# A nanobody against a resolvase helix-turn-helix domain

The surface this nanobody covers is mostly helical, with a short loop and the end of the chain at its edges. It belongs to a resolvase HTH domain-containing protein from an uncultured Gammaproteobacteria bacterium. Every structure here is a computed model, and every binding outcome is a prediction rather than a measurement.

Target sequence: MDEIKQLKKQTKLMRKKRYYKSKLEPKRSKLLLMHSKGASIAEIQRWLLSERIKVNYSTVYRFIKG

Starting nanobody: EVQLAESGGGLVEPGGSLRLSCAASGRTSDIYPMGWGRQAPGKQRELVATIFSNGYTVYVDSVKGRFTISRDNAKNTVYLQMNSLKPEDTAVYYCNARYQLGRYSEGESWGQGTQVTVSS

A model of the two together, with the target as the first chain:
């Protein structure tokens, strides 16, 4: 049973990584430029939502931080 | 709080070079981007260059190819190598750091500034 829990956890992590790659990575230069020009992490999160990309604050923070 | 100390400004002829340094102190463990802004007399401060924790860099178009930002994470110090300087680069250069304050908030610090003057 613990092996199945490990596999399911791994699947969830791989899905999350693919989502970030497909949605955020194409926008990396724009997001970093917005942040360098003064946009807060919360403002970037809001902009992403307006672009129909829902990600939580910590996801945006980690993406910008690298 | 994060304190920033700039150095390296001065007077230089057009075409010359300067290297600015900025050392961070205080709560430095949560700093994630550091960078430089500049303010010429009578103008608004503009961002010049930013370096992120992973080494990714952003520059304003007017300095691309001439300025290089770099970071020494062990010393919490960021550098701006400025080459091929032009009179329009004349400004007070300010160091900037953004850092995480809490789970959903960030702080920002600016240094006192260092004067860069490019004239013959």

Numbering runs sequentially along each chain, without an antibody scheme. Mutations are always in the binder, and each variant is built on and compared with the baseline, the best design so far.

## The CDR2 and CDR3 contacts

If you try F52L, what do you expect for binding? The prediction is a decline. Binder F52, in CDR2, lies against target L32 and I64, and with leucine the model finds no reliable arrangement of the complex. Leucine is also hydrophobic, so the ring's size or flat shape probably matters.

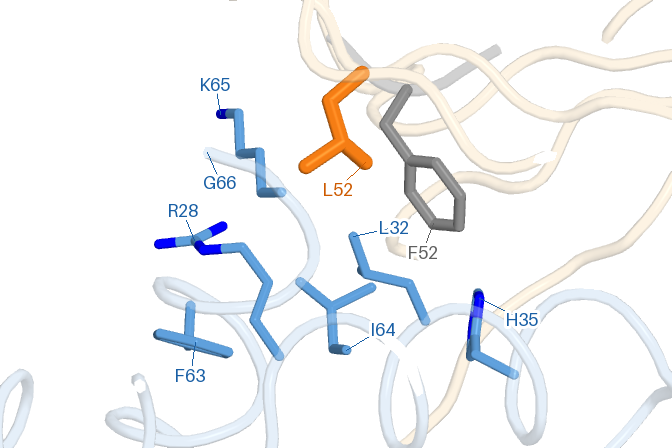
F52L near target L32, H35 and I64, with the old side chain gray, the new one orange and target residues blue. Dashes in these pictures mark polar contacts in a single prediction; some don't hold up in repeat predictions, and the text doesn't count them.

True or false: F52Q+V58F+R98G binds about as well as the baseline? False; it is predicted to bind worse, and its placement is uncertain. It removes the F52 ring, enlarges CDR2's V58 against target L32 and L33, and strips away CDR3's R98 side chain beside target H35. Any of these could be responsible.

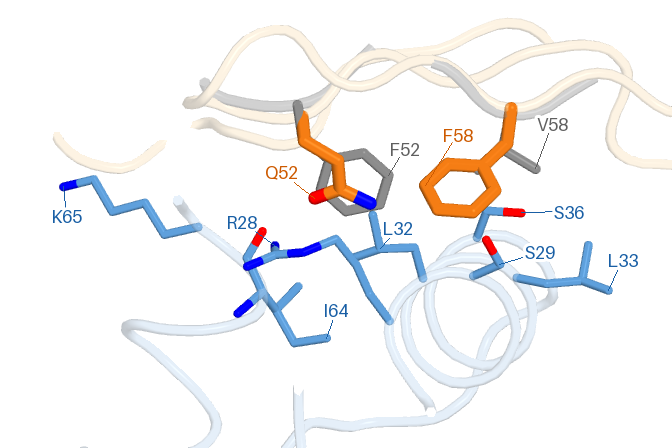
F52Q and V58F overlaid on the baseline pose, near target L32, L33 and I64.

What is the expected outcome of R98H alone? Binding is likely impaired. Binder R98 rests on target H35 and hydrogen-bonds to its side chain and to the backbone of H35 and A39. The variant has no dependable pose, perhaps because histidine lacks arginine's reach and array of hydrogen-bond donors.

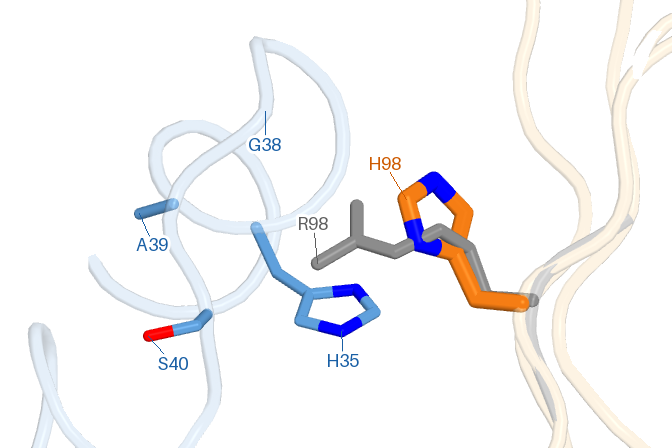
R98H overlaid on the baseline pose, near target H35 and A39.

Is E106R bad news for binding? Yes, according to the prediction. Binder E106, in CDR3, touches target S40 and hydrogen-bonds to the backbone of I41. Arginine cannot accept that bond and brings positive charge to an already basic target, which may explain why no convincing complex emerges.

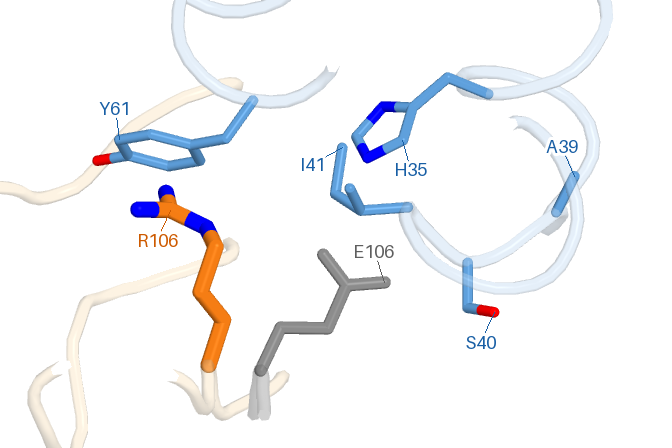
E106R overlaid on the baseline pose, near target S40 and I41.

## Target S36 and the edges of the interface

What would you anticipate from T50N? A large predicted improvement, which makes this variant the baseline. Binder T50, in CDR2, merely touches target S36, whereas asparagine keeps that contact and adds a hydrogen bond. Its longer amide side chain seems well suited to reaching the serine. Binder framework residue L47 also gains contact with target K37, while E106 leaves target S40.

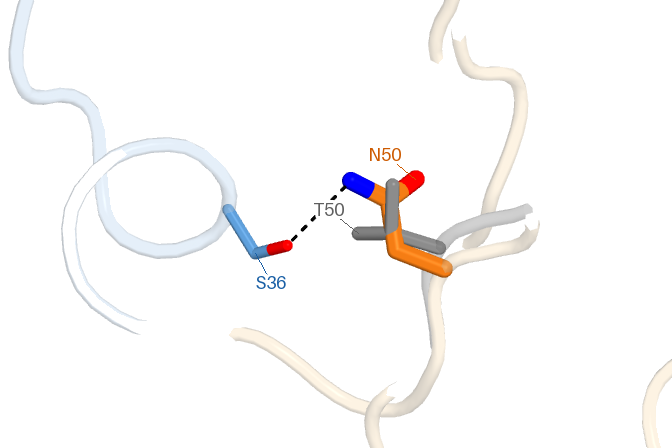
T50N beside target S36.

Suppose someone claims that Y56H leaves binding about the same. Is that true? Yes, in the model. Both rings sit against target R28 and L32, so a smaller one appears sufficient at this CDR2 position. The baseline keeps tyrosine for now.

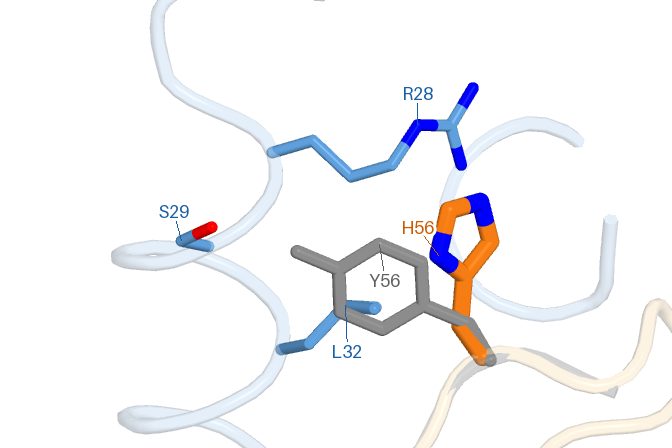
Y56H beside target R28, S29 and L32.

How should N54S+Y56H+Y104V compare with the baseline? Binding is likely improved, and all three mutations carry forward. In CDR2, S54 retains the contact with target G66 and adds a backbone-to-backbone hydrogen bond with K65, while H56 still meets target R28 and L32. In CDR3, V104 stays against target Y57 but loses the tyrosine's backbone hydrogen bond to it.

Elsewhere, binder F52 gains target H35 and V58 gains target S36, while R98 loses its bond to the H35 side chain. Since Y56H alone is neutral, the benefit probably involves the other mutations, but neither is isolated.

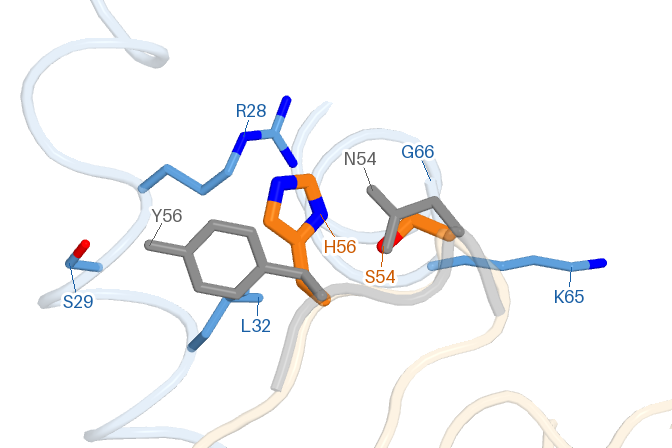
Y56H and N54S near target R28, L32, K65 and G66.

## Around target H35, I64 and K65

Does F52G spell trouble? Yes, predicted binding is far worse. Binder F52 now spans target L32, H35 and I64, and glycine leaves nothing to fill that space. The model cannot settle on a pose, which fits the idea that this ring anchors the nanobody.

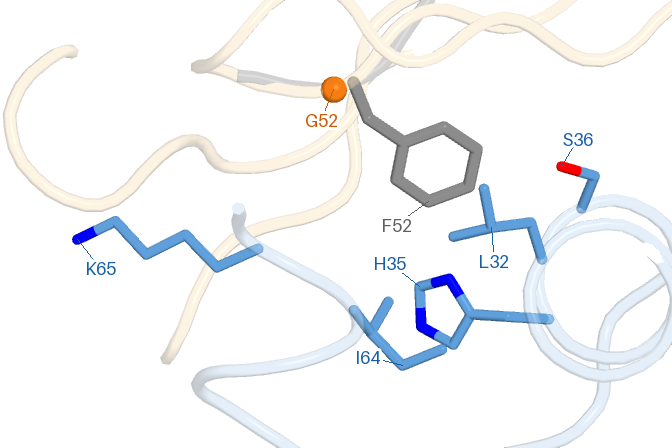
F52G near target L32, H35 and I64.

If you try Y32W+R98L+R103M, what happens? The model predicts a steep decline and gives no trustworthy pose. Binder Y32, in CDR1, hydrogen-bonds to target H35 and lies against H35, Y61, I64 and K65, where tryptophan may be too bulky. Leucine cannot make R98's side-chain hydrogen bonds, and CDR3's R103 only grazes target Y57 to begin with. Losing R98 is a plausible cause, given R98H, but the mutations cannot be separated here.

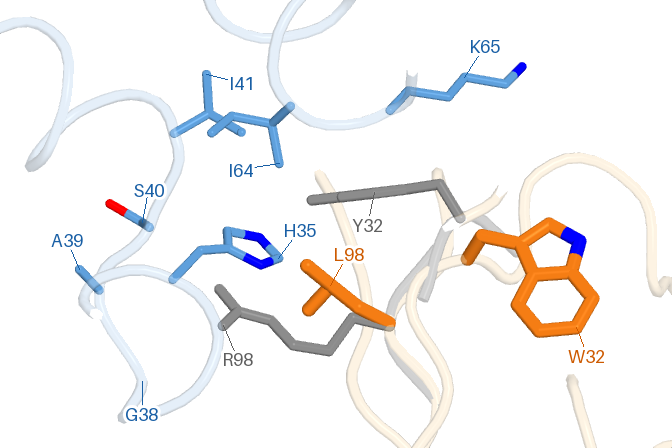
Y32W and R98L overlaid on the baseline pose, near target H35, A39, I64 and K65.

True or false: Y32F and the baseline bind about equally? True, as predicted. Phenylalanine gives up the hydrogen bond to target H35 but keeps the ring's contacts and adds target I41. Binder R98 regains its bond to the H35 side chain, and S53 gains a backbone bond with target K65. The hydroxyl looks dispensable, though the baseline retains Y32.

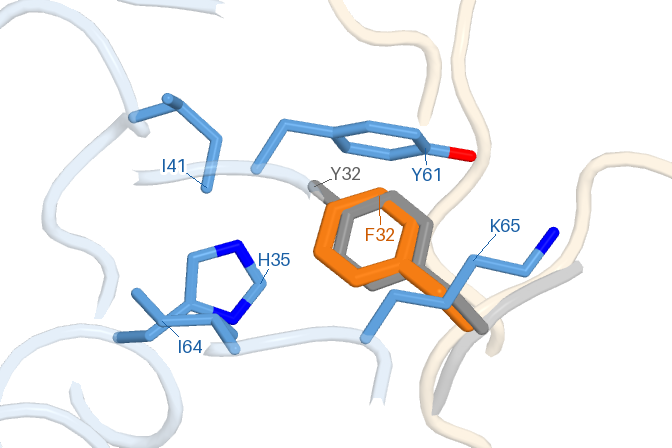
Y32F among target H35, I41, Y61, I64 and K65.

What do you expect from S53Q? Binding is likely comparable, so it is not adopted. Both serine and glutamine at this CDR2 position touch target K65. The variant adds a hydrogen bond between their backbones, a reminder that an extra bond need not bring a predicted gain.

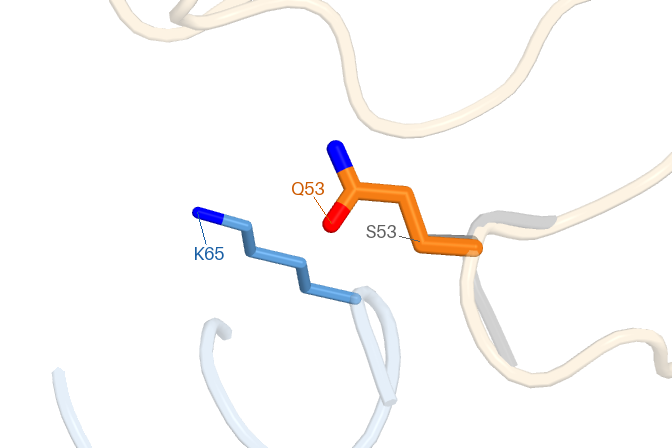
S53Q beside target K65.

Is P33K+S54L+R103H bad news? Yes, it is predicted to bind far worse. In CDR1, binder P33 rests on target H35, and lysine adds hydrogen bonds to that residue's side chain and backbone. However, binder R98 loses its bonds to the backbone of target H35 and A39, suggesting that the lysine competes with it.

Binder L54 still touches target G66 but loses the backbone bond with K65, S53 also leaves K65, and H103 makes no lasting contact. The blame cannot be pinned on one mutation.

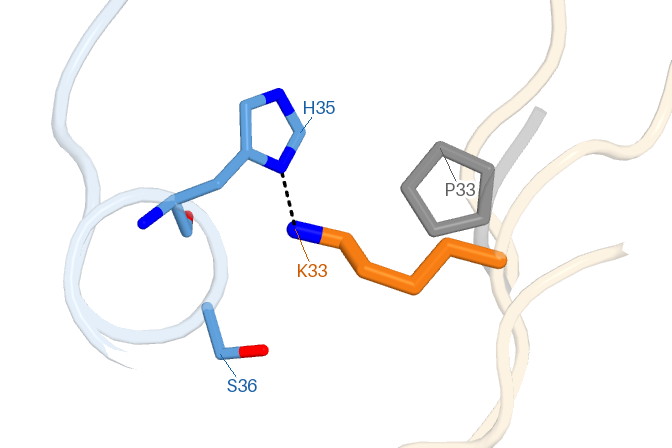
P33K beside target H35 and S36.

Now what would you anticipate from F52W? A large drop in predicted binding. Tryptophan still meets target L32 and I64 but no longer H35. Binder Y32 loses its hydrogen bond to target H35 and S54 its bond to K65, while S53 trades packing on K65 for a bond to that residue's backbone. The larger ring seems to unsettle its neighbors. With smaller side chains also faring worse, the site appears to fit phenylalanine closely.

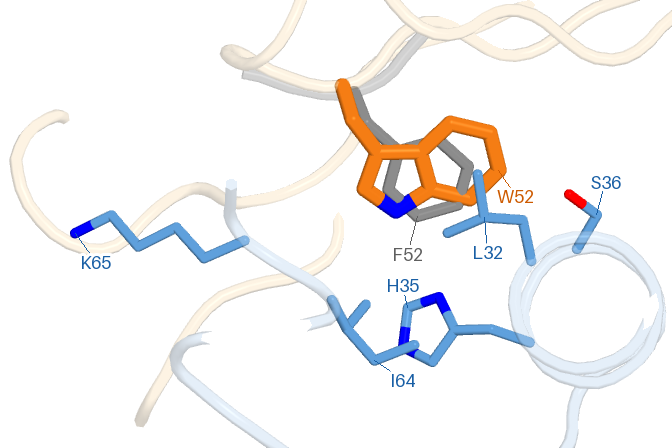
F52W near target L32, H35 and I64.

Is it true that P33D binds about as well as the baseline? No, it is predicted to be far worse, with no well-defined pose. Aspartate replaces a compact, rigid contact on target H35 with a charged group. Both variants that put a charge here fare badly, so proline's shape, neutrality or restraint of the loop may matter.

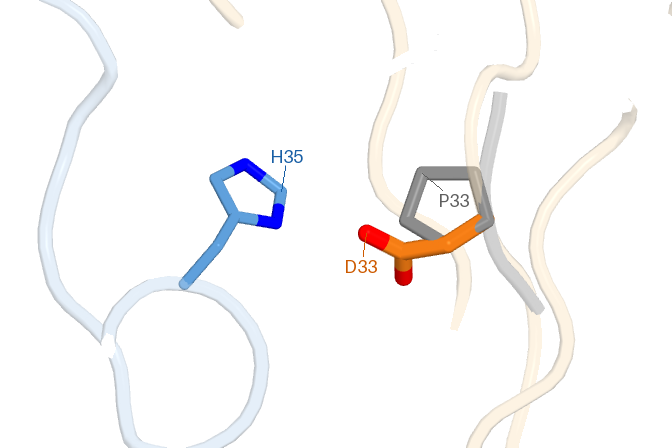
P33D overlaid on the baseline pose, beside target H35.

What outcome do you expect for S53R? Binding is likely improved, and this becomes the baseline. Serine sits against target K65, yet arginine only brushes K65 and G66, so its own contacts do not explain the gain.

The surrounding interface shifts. Binder Y32 lets go of target H35 and Y61, and its backbone now bonds to K65. Binder P33 gains contact with target K65, and R98 recovers its bond to the H35 side chain. The benefit may come indirectly from this rearrangement.

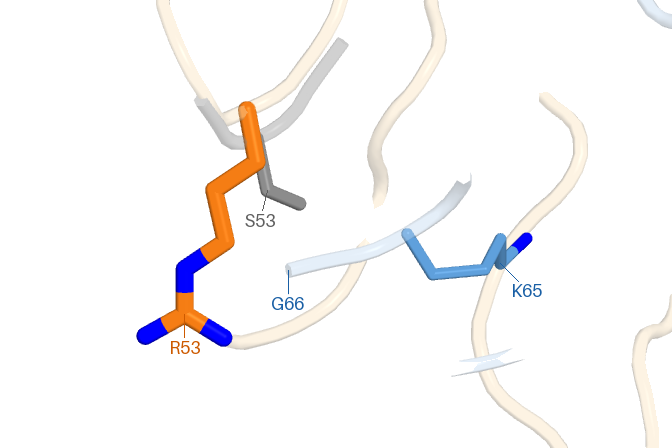
S53R near target K65 and G66.

## CDR3 beside target Y61

Would Q100Y be bad for binding? Yes, the model says so. Binder Q100 lightly touches target Y61 and K65, and tyrosine only skims Y61. The backbone of binder R98 loses a hydrogen bond to target K65, and that of S105 loses one to Y61. The bulky ring may disturb CDR3 without offering useful packing in return.

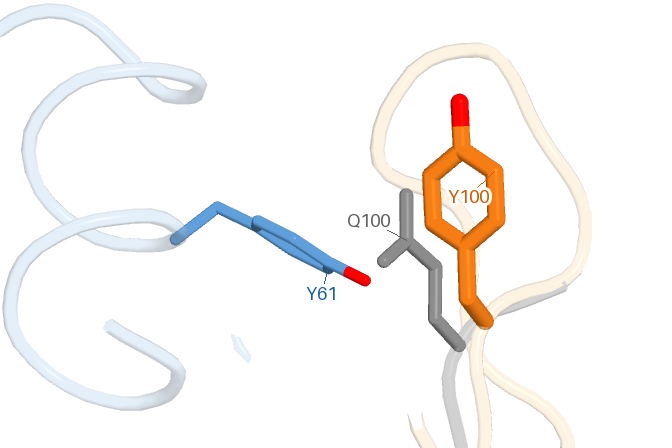
Q100Y near target Y61.

If you try L101V, what do you foresee? Essentially no predicted change, so leucine stays. Binder L101 has only a glancing contact with target Y61, and the shorter valine makes no consistent contact, so there is apparently little to lose.

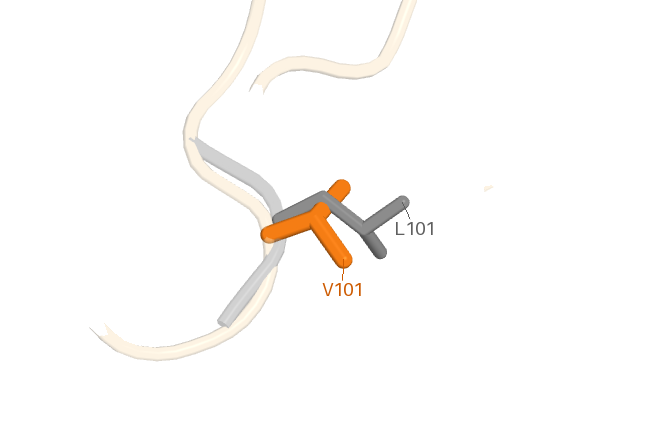
L101V, with no target residue close enough to be drawn.

## What this target wants

The best design carries T50N+S53R+N54S+Y56H+Y104V. It is predicted to bind far better than the starting nanobody, and its interface is modeled with confidence.

Final sequence: EVQLAESGGGLVEPGGSLRLSCAASGRTSDIYPMGWGRQAPGKQRELVANIFRSGHTVYVDSVKGRFTISRDNAKNTVYLQMNSLKPEDTAVYYCNARYQLGRVSEGESWGQGTQVTVSS

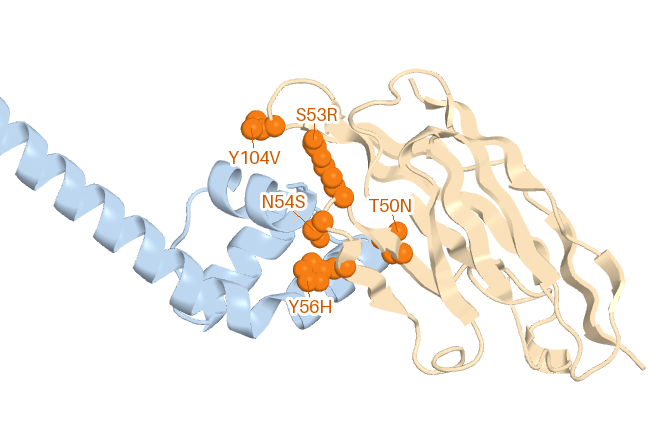
The final complex, with the target pale blue, the binder pale orange and side chains that differ from the start as orange spheres.

The predictions favor a core of binder F52 against target L32, H35 and I64, P33 against target H35 and K65, and N50 hydrogen-bonding to target S36. They also favor a long hydrogen-bond donor, R98, reaching target H35 and the backbone of H35 and A39, and an acidic E106, which in the final model forms a salt bridge with target K65.

The periphery appears more forgiving. Binder position 56 accepts tyrosine or histidine, 101 accepts leucine or valine, and 32 accepts tyrosine or phenylalanine in the setting tested. Arginine is favored at 53, apparently indirectly, while S54 and V104 are supported only as part of a combination.

The models argue against shrinking or enlarging F52, replacing R98, reversing the charge at 106, putting a charge at 33, or placing tyrosine at 100.